Engineer: The target is outer membrane protein W, a bacterial beta barrel. The site spans its largely hydrophobic strands and nearby loops.

Target sequence: MKKLLPLMIAAAVTSPFAMAHQAGDILVRGGLAFVSPQESSTPVELEINDNMQLGLTLSYMMTDNWGVELLAATPFSHSVKLGGSEVAKIKHLPPTLMGQYYFGDAQSKVRPYVGIGVNYTTFFDEEGRGALAGTDVKVDDSWGVAGQVGIDMAITDRWFVNGSAWIMDIDTDVHTAIGTINTKVDPMAFMVGVGYRF

Starting binder, 78 residues: ELIAILFEVMKDAELYMDFWDNIFEILKAKFNKNKKSIKKALKAEKKVSKKILKKTGNKKLAKSLKSITKSMLSNVLP

Folding the sequences together gives this model.
Amino acid sequence: MKKLLPLMIAAAVTSPFAMAHQAGDILVRGGLAFVSPQESSTPVELEINDNMQLGLTLSYMMTDNWGVELLAATPFSHSVKLGGSEVAKIKHLPPTLMGQYYFGDAQSKVRPYVGIGVNYTTFFDEEGRGALAGTDVKVDDSWGVAGQVGIDMAITDRWFVNGSAWIMDIDTDVHTAIGTINTKVDPMAFMVGVGYRF
Amino acid sequence: ELIAILFEVMKDAELYMDFWDNIFEILKAKFNKNKKSIKKALKAEKKVSKKILKKTGNKKLAKSLKSITKSMLSNVLP
């Protein structure tokens, strides 16, 4: 096992073709996205669980090093707890528009990158549970900043693998029958997947 | 224009879903390399372009999506 990984990396680096990201490329990535909220809230303390969904990105290389990316996913679903008991279930879409810098050049098989951008999170299918069952729960939309790091590693002229991580500022108000709770969701997110370069 | 398209897509859940359906149809067309799959991808793009035009009134933005889709479909037919 250990020898196979170095061999695969060596093969990718030594390819004679320009298989790295270059100006004008459109990149589509798909994979498993894990979201782990780092929540805090006031006046009561809400707990929000982790969730996993299909993660999707579309990136455009403006130059060999600078790109833009839309991060998307299938809807995330979270259980919201108060004092250890579920009081709501919510879903959200966290589309995120990133500006990116890719290290290396158009001949580099391994392209680490960093990015900064904006997140817009819309919530839906809010449902009161437990003590809030049968009552309205609404979560406000959020705009916030996001940061990312990631790495693309070429497999072929067109296919690559991706690992990436994001942090996002998501501040929102949770409106319940017992009052409004200001909630910082502030998730960390991780993705592993494959990408295609058009 | 692409940045503006992506910004509109991120703001509208319905447009968001249709946009990604278009991306998937383009991928399918790229690998299947047949006339039927290309027609499906172009139909999916038209749906997104119409929604962009309706939401923004911006013909240039809708036309840009068509151009981008055609670029992504390049070399599918021999």

Analyst: Every structure and outcome here is a computed prediction, with no binding measurements behind it. Replacements are in the binder, and each mutant is compared with the baseline, the best design so far.

Engineer: Take L6M/L27H/K30A. L6 touches target L58, L70 and L97, L27 meets target F198, and K30 target Y196. Does this mutant hold on as well as before?

Analyst: Yes, far better by prediction, and it becomes the baseline. M6 adds target V68 and E69. H27 shifts to target V28 and G30 and hydrogen-bonds to the V194 backbone, while A30 nestles against target W159, Y196 and F198. Shedding a charge beside aromatics may help, though no replacement is isolated.

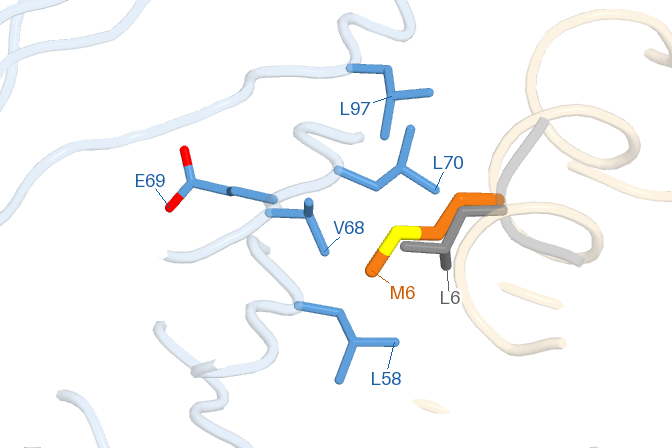
L6M beside target L58, L70 and L97, with the old side chain gray, the new one orange and target residues blue. Dashes in these pictures mark polar contacts in a single prediction; some don't hold up in repeat predictions, and the text doesn't count them.

Engineer: In W20H/F31I, W20 spans target L54, L56 and A72 to T74, bonding to the A72 backbone, and F31 touches target W159. Is this a downgrade?

Analyst: No, a predicted upgrade, so both stay. H20 hydrogen-bonds to the backbone and side chain of target T74, and I31 keeps W159. The smaller, more polar ring plausibly suits that loop.

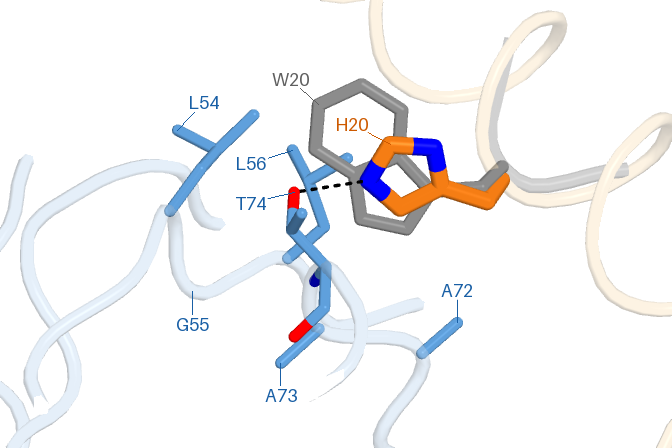
W20H near target L56, A73 and T74.

Engineer: Next is M6F/Y16F/I26T. M6 touches target L58, L70 and L97. Y16 meets target A72 and L93 to P95, bonding to the A73 backbone, and binder I26 meets target F198. Which way does binding move?

Analyst: Sharply downward in the prediction, with no reliable placement. Phenylalanine lacks the hydroxyl of Y16, which may matter.

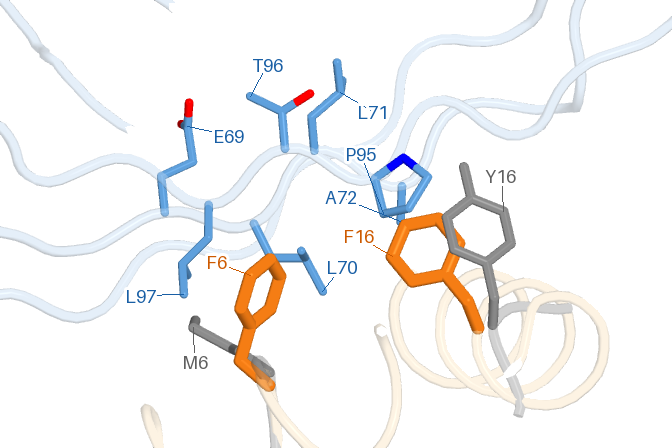
Y16F and M6F overlaid on the baseline pose, near target L70, A72 and P95.

Engineer: In L2I/M6Y/I31T/M72W, L2 touches target I26, L58 and Y60, M6 its leucines, I31 target W159, and M72 target I26 and F198. Does it hold as well?

Analyst: No, far less well by prediction. Its position is uncertain, so crowding by the new rings is only a guess.

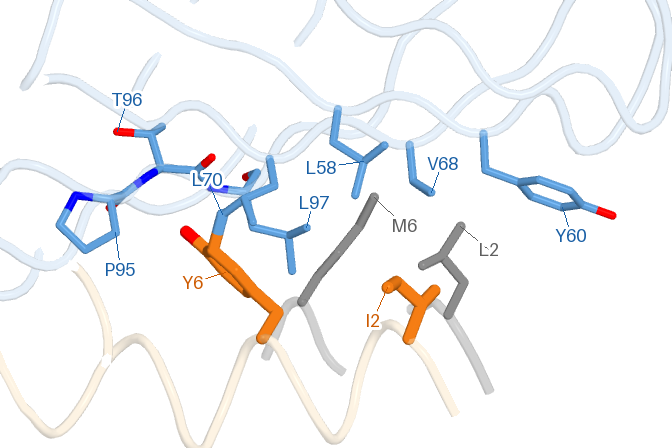
M6Y and L2I near target L58, Y60 and L70.

Engineer: In F24H/T69I/S71K/N75Q, F24 touches target L54 and L56, T69 and S71 have no lasting contact, and N75 has a backbone hydrogen bond to target Y196. A downgrade?

Analyst: No, a computed upgrade, and all four carry forward. H24 keeps both leucines, while I69 and K71 stay off the interface. Q75 hydrogen-bonds to target R158 and rests against F198, so its longer reach may contribute.

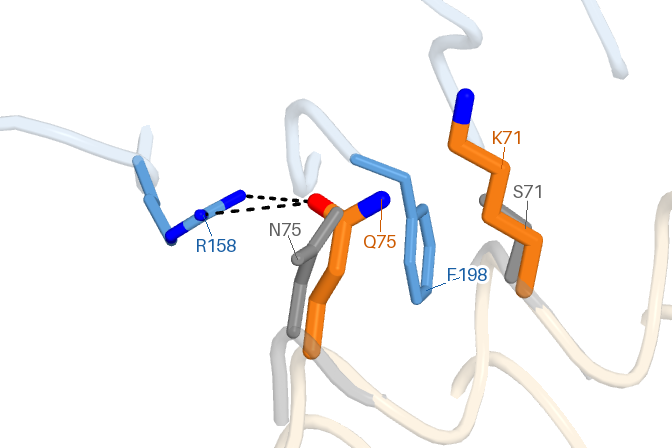
N75Q and S71K, with target R158 and F198.

Engineer: L2E/Y16S/V76Q changes L2 at target I26, L58 and Y60, Y16 at target A72 and L93 to P95, and V76, which grazes target F198. Which direction?

Analyst: Predicted binding falls steeply. E2 keeps only Y60, S16 scarcely reaches the target, and H20 loses its bonds to target T74. Q76 gains a hydrogen bond to target Y196, apparently too little compensation.

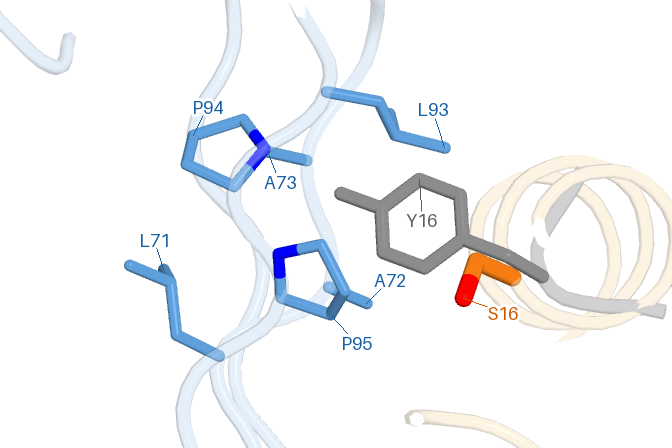
Y16S near target A73, L93 and P95.

Engineer: Consider M10Y/M17D/H27Q/A30I. M10 sits among target P95 to L97, V118 to Y120 and W143. M17 touches target P75, H27 bonds to the target G30 and V194 backbones, and A30 meets target W159 and Y196. Does it hold as well?

Analyst: No, the modelled hold is far weaker. Y10 bonds to the target V118 backbone and I30 adds F198, but D17 loses contact and both H27 and H20 bonds disappear. Those losses probably outweigh the gains.

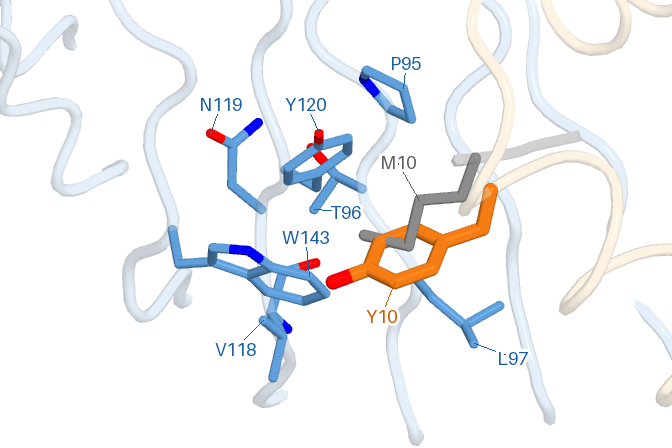
M10Y among target L97, V118, Y120 and W143.

Engineer: In K11Y/I26A, K11 touches target W143 and binder I26 touches target F198. Is that a downgrade?

Analyst: Yes, a large predicted one, with no dependable pose. Alanine may be too short to cover F198, though Y11 could equally be responsible.

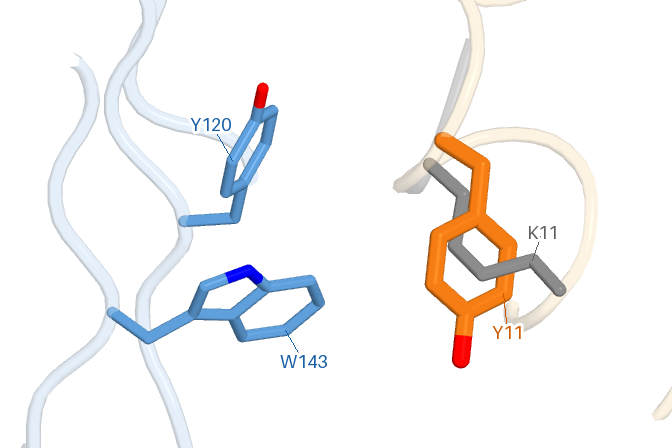
K11Y beside target Y120 and W143.

Engineer: In I3R/Y16F/H24L/I31E, I3 meets target V68, Y16 bonds to target A73, H24 touches target L54 and L56, and I31 target W159. Where does binding go?

Analyst: Far downward, as computed, and the placement is unresolved. Charges at hydrophobic contacts and the missing hydroxyl are plausible costs.

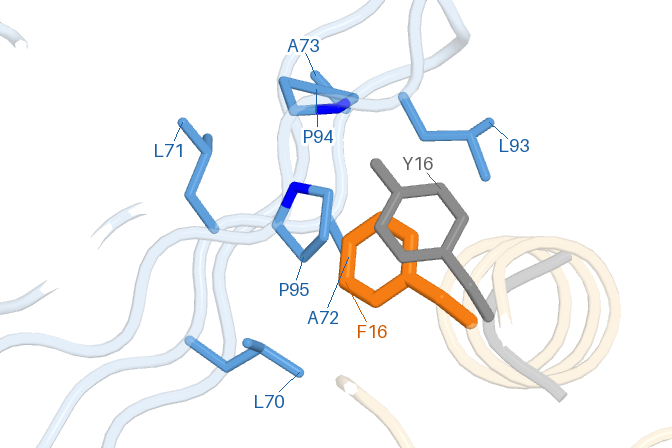
Y16F overlaid on the baseline pose, near target A73, L93 and P95.

Engineer: With A13F/Y16L/I26V/A30I, A13 brushes target L93, Y16 bonds to target A73, binder I26 meets target F198, and A30 target W159 and Y196. Is the hold preserved?

Analyst: No, it is predicted to be much poorer. With no trustworthy pose, contacts cannot explain why.

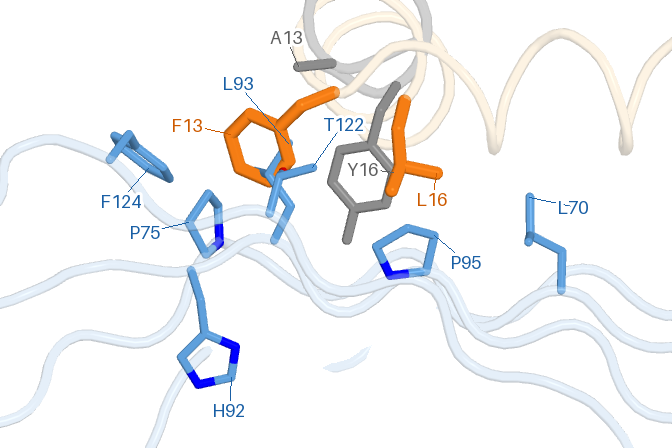
Y16L and A13F overlaid on the baseline pose, near target L93 and P95.

Engineer: M10W/A30S changes M10, amid target L97, V118, Y120 and W143, and A30, against target W159 and Y196. A downgrade?

Analyst: Yes, a large one in the prediction. W10 gains target L70 and a bond to the V118 backbone but loses N119 and W143, while S30 loses W159. Flexible methionine may fit better than either ring tried, although both come with other replacements.

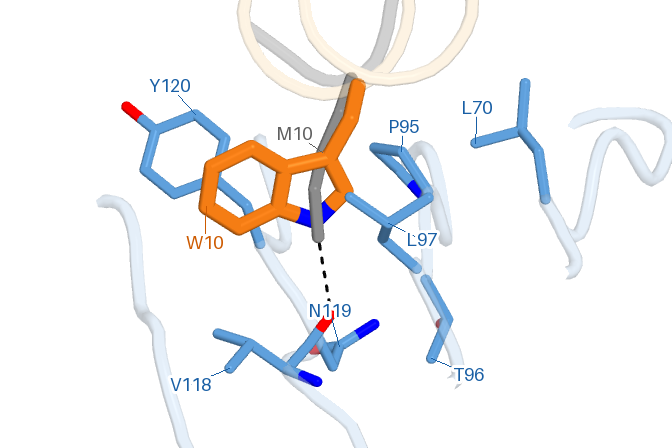
M10W near target L70, L97, V118 and Y120.

Engineer: In I3W/M6W/M72W, I3 touches target V68, M6 target L58, L70 and L97, and M72 target I26 and F198. Which direction?

Analyst: Expected binding drops sharply, without a settled pose. The tryptophans may be too bulky to lie against the strands.

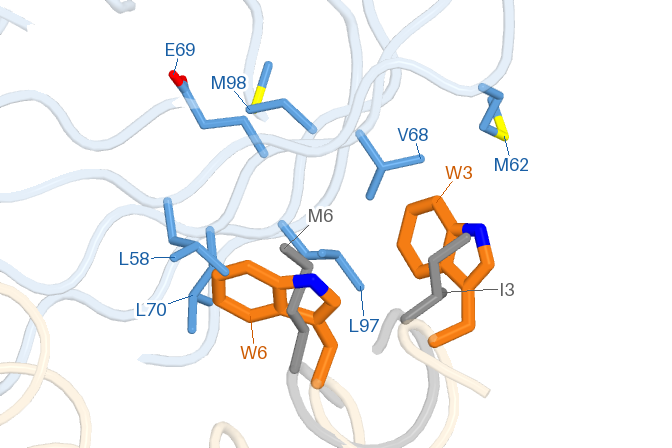
M6W and I3W overlaid on the baseline pose, near target L58, V68 and L70.

Engineer: In A13P/P78Q, A13 grazes target L93 and P78 has no stable contact. Does it hold as well?

Analyst: Yes, about as well by prediction, so the baseline stays. P13 leans on L93 and Q78 remains free. Proline is perhaps tolerated because it sits near the start of its helix.

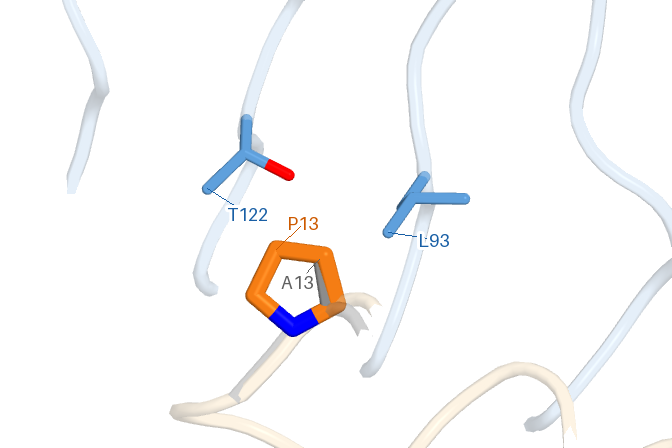
A13P near target L93 and T122.

Engineer: In I23M/A30L/K33E/Q75Y, I23 touches target L56 and L58, and A30 target W159 and Y196. K33 hydrogen-bonds to target Y196, and Q75 to target R158. A downgrade?

Analyst: Yes, a large computed one. L30 and Y75 add aromatic contacts, but M23 loses L56, and the bonds from positions 20, 33 and 75 vanish. Extra bulk seems a poor substitute for them.

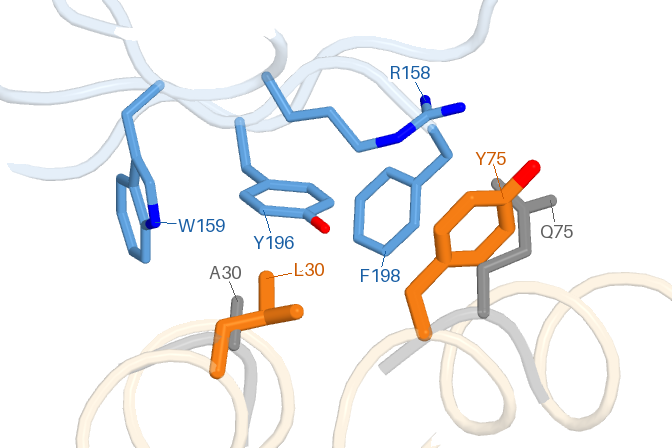
A30L and Q75Y near target R158, W159, Y196 and F198.

Engineer: M6W/H24I/V76F alters M6 at its leucines, H24 at target L54 and L56, and V76, just reaching target F198. Which way?

Analyst: Steeply downward by prediction, with the pose in doubt. Every mutant with a ring at position 6 fares this way, suggesting limited room, though none isolates it.

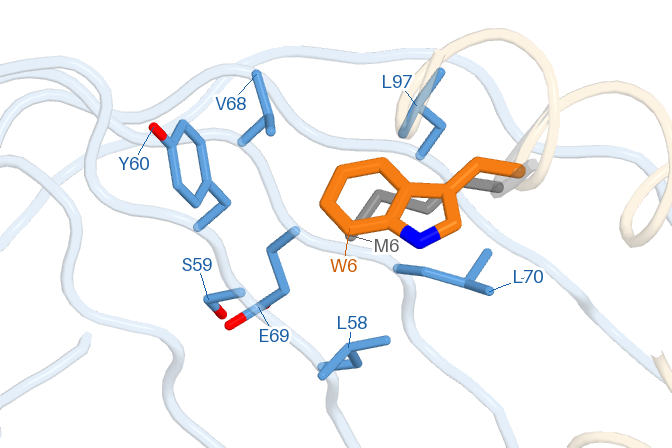
M6W near target L58, L70 and L97.

Engineer: In Y16V/M17K/H24F, Y16 bonds to target A73 beside L93 to P95, M17 touches target P75, and H24 target L54 and L56. Does it hold as well?

Analyst: No, the predicted hold is weaker. V16 keeps L93 and P95 but loses the bond, K17 shifts to L93, and F24 keeps both leucines. H20 and H27 also lose bonds, to target T74 and G30, which may add to the decline.

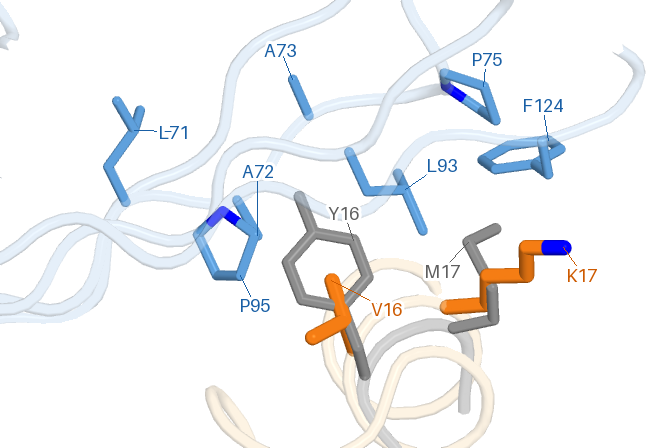
Y16V and M17K near target A73, P75, L93 and P95.

Engineer: Which design is best overall?

Analyst: The one combining L6M/L27H/K30A, W20H/F31I and F24H/T69I/S71K/N75Q. It is predicted to bind far better than the start, with a confidently modelled interface.

Final sequence: ELIAIMFEVMKDAELYMDFHDNIHEIHKAAINKNKKSIKKALKAEKKVSKKILKKTGNKKLAKSLKSIIKKMLSQVLP

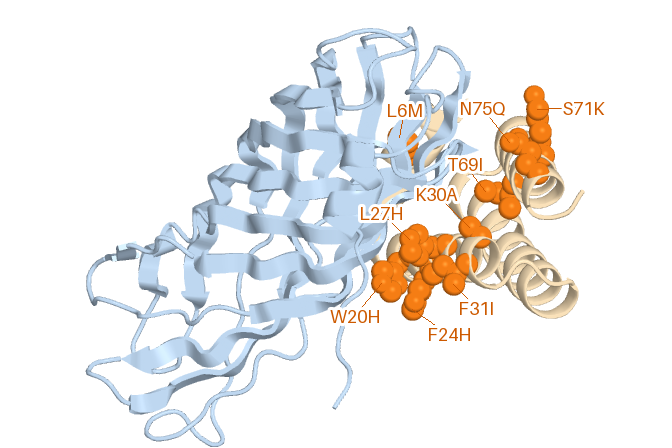
The final complex, with the target pale blue, the binder pale orange and changed side chains as orange spheres.

Engineer: What does this target want from a binder?

Analyst: The predictions favor nonaromatic hydrophobic side chains along the strands: binder L2, I3, M6 and M10 over target L58, V68, L70, L97 and V118, with binder I26 and M72 against target F198. Small A30 and hydrophobic I31 suit target W159. They also favor hydrogen bonds from Y16 to the target A73 backbone, H20 to target T74, H27 to the target G30 and V194 backbones, K33 to target Y196, and Q75 to target R158.

They disfavor rings at binder positions 6 and 10, replacing Y16, shrinking I26, enlarging A30, and putting charges on hydrophobic contacts. Since replacements always come in groups, each preference remains an inference.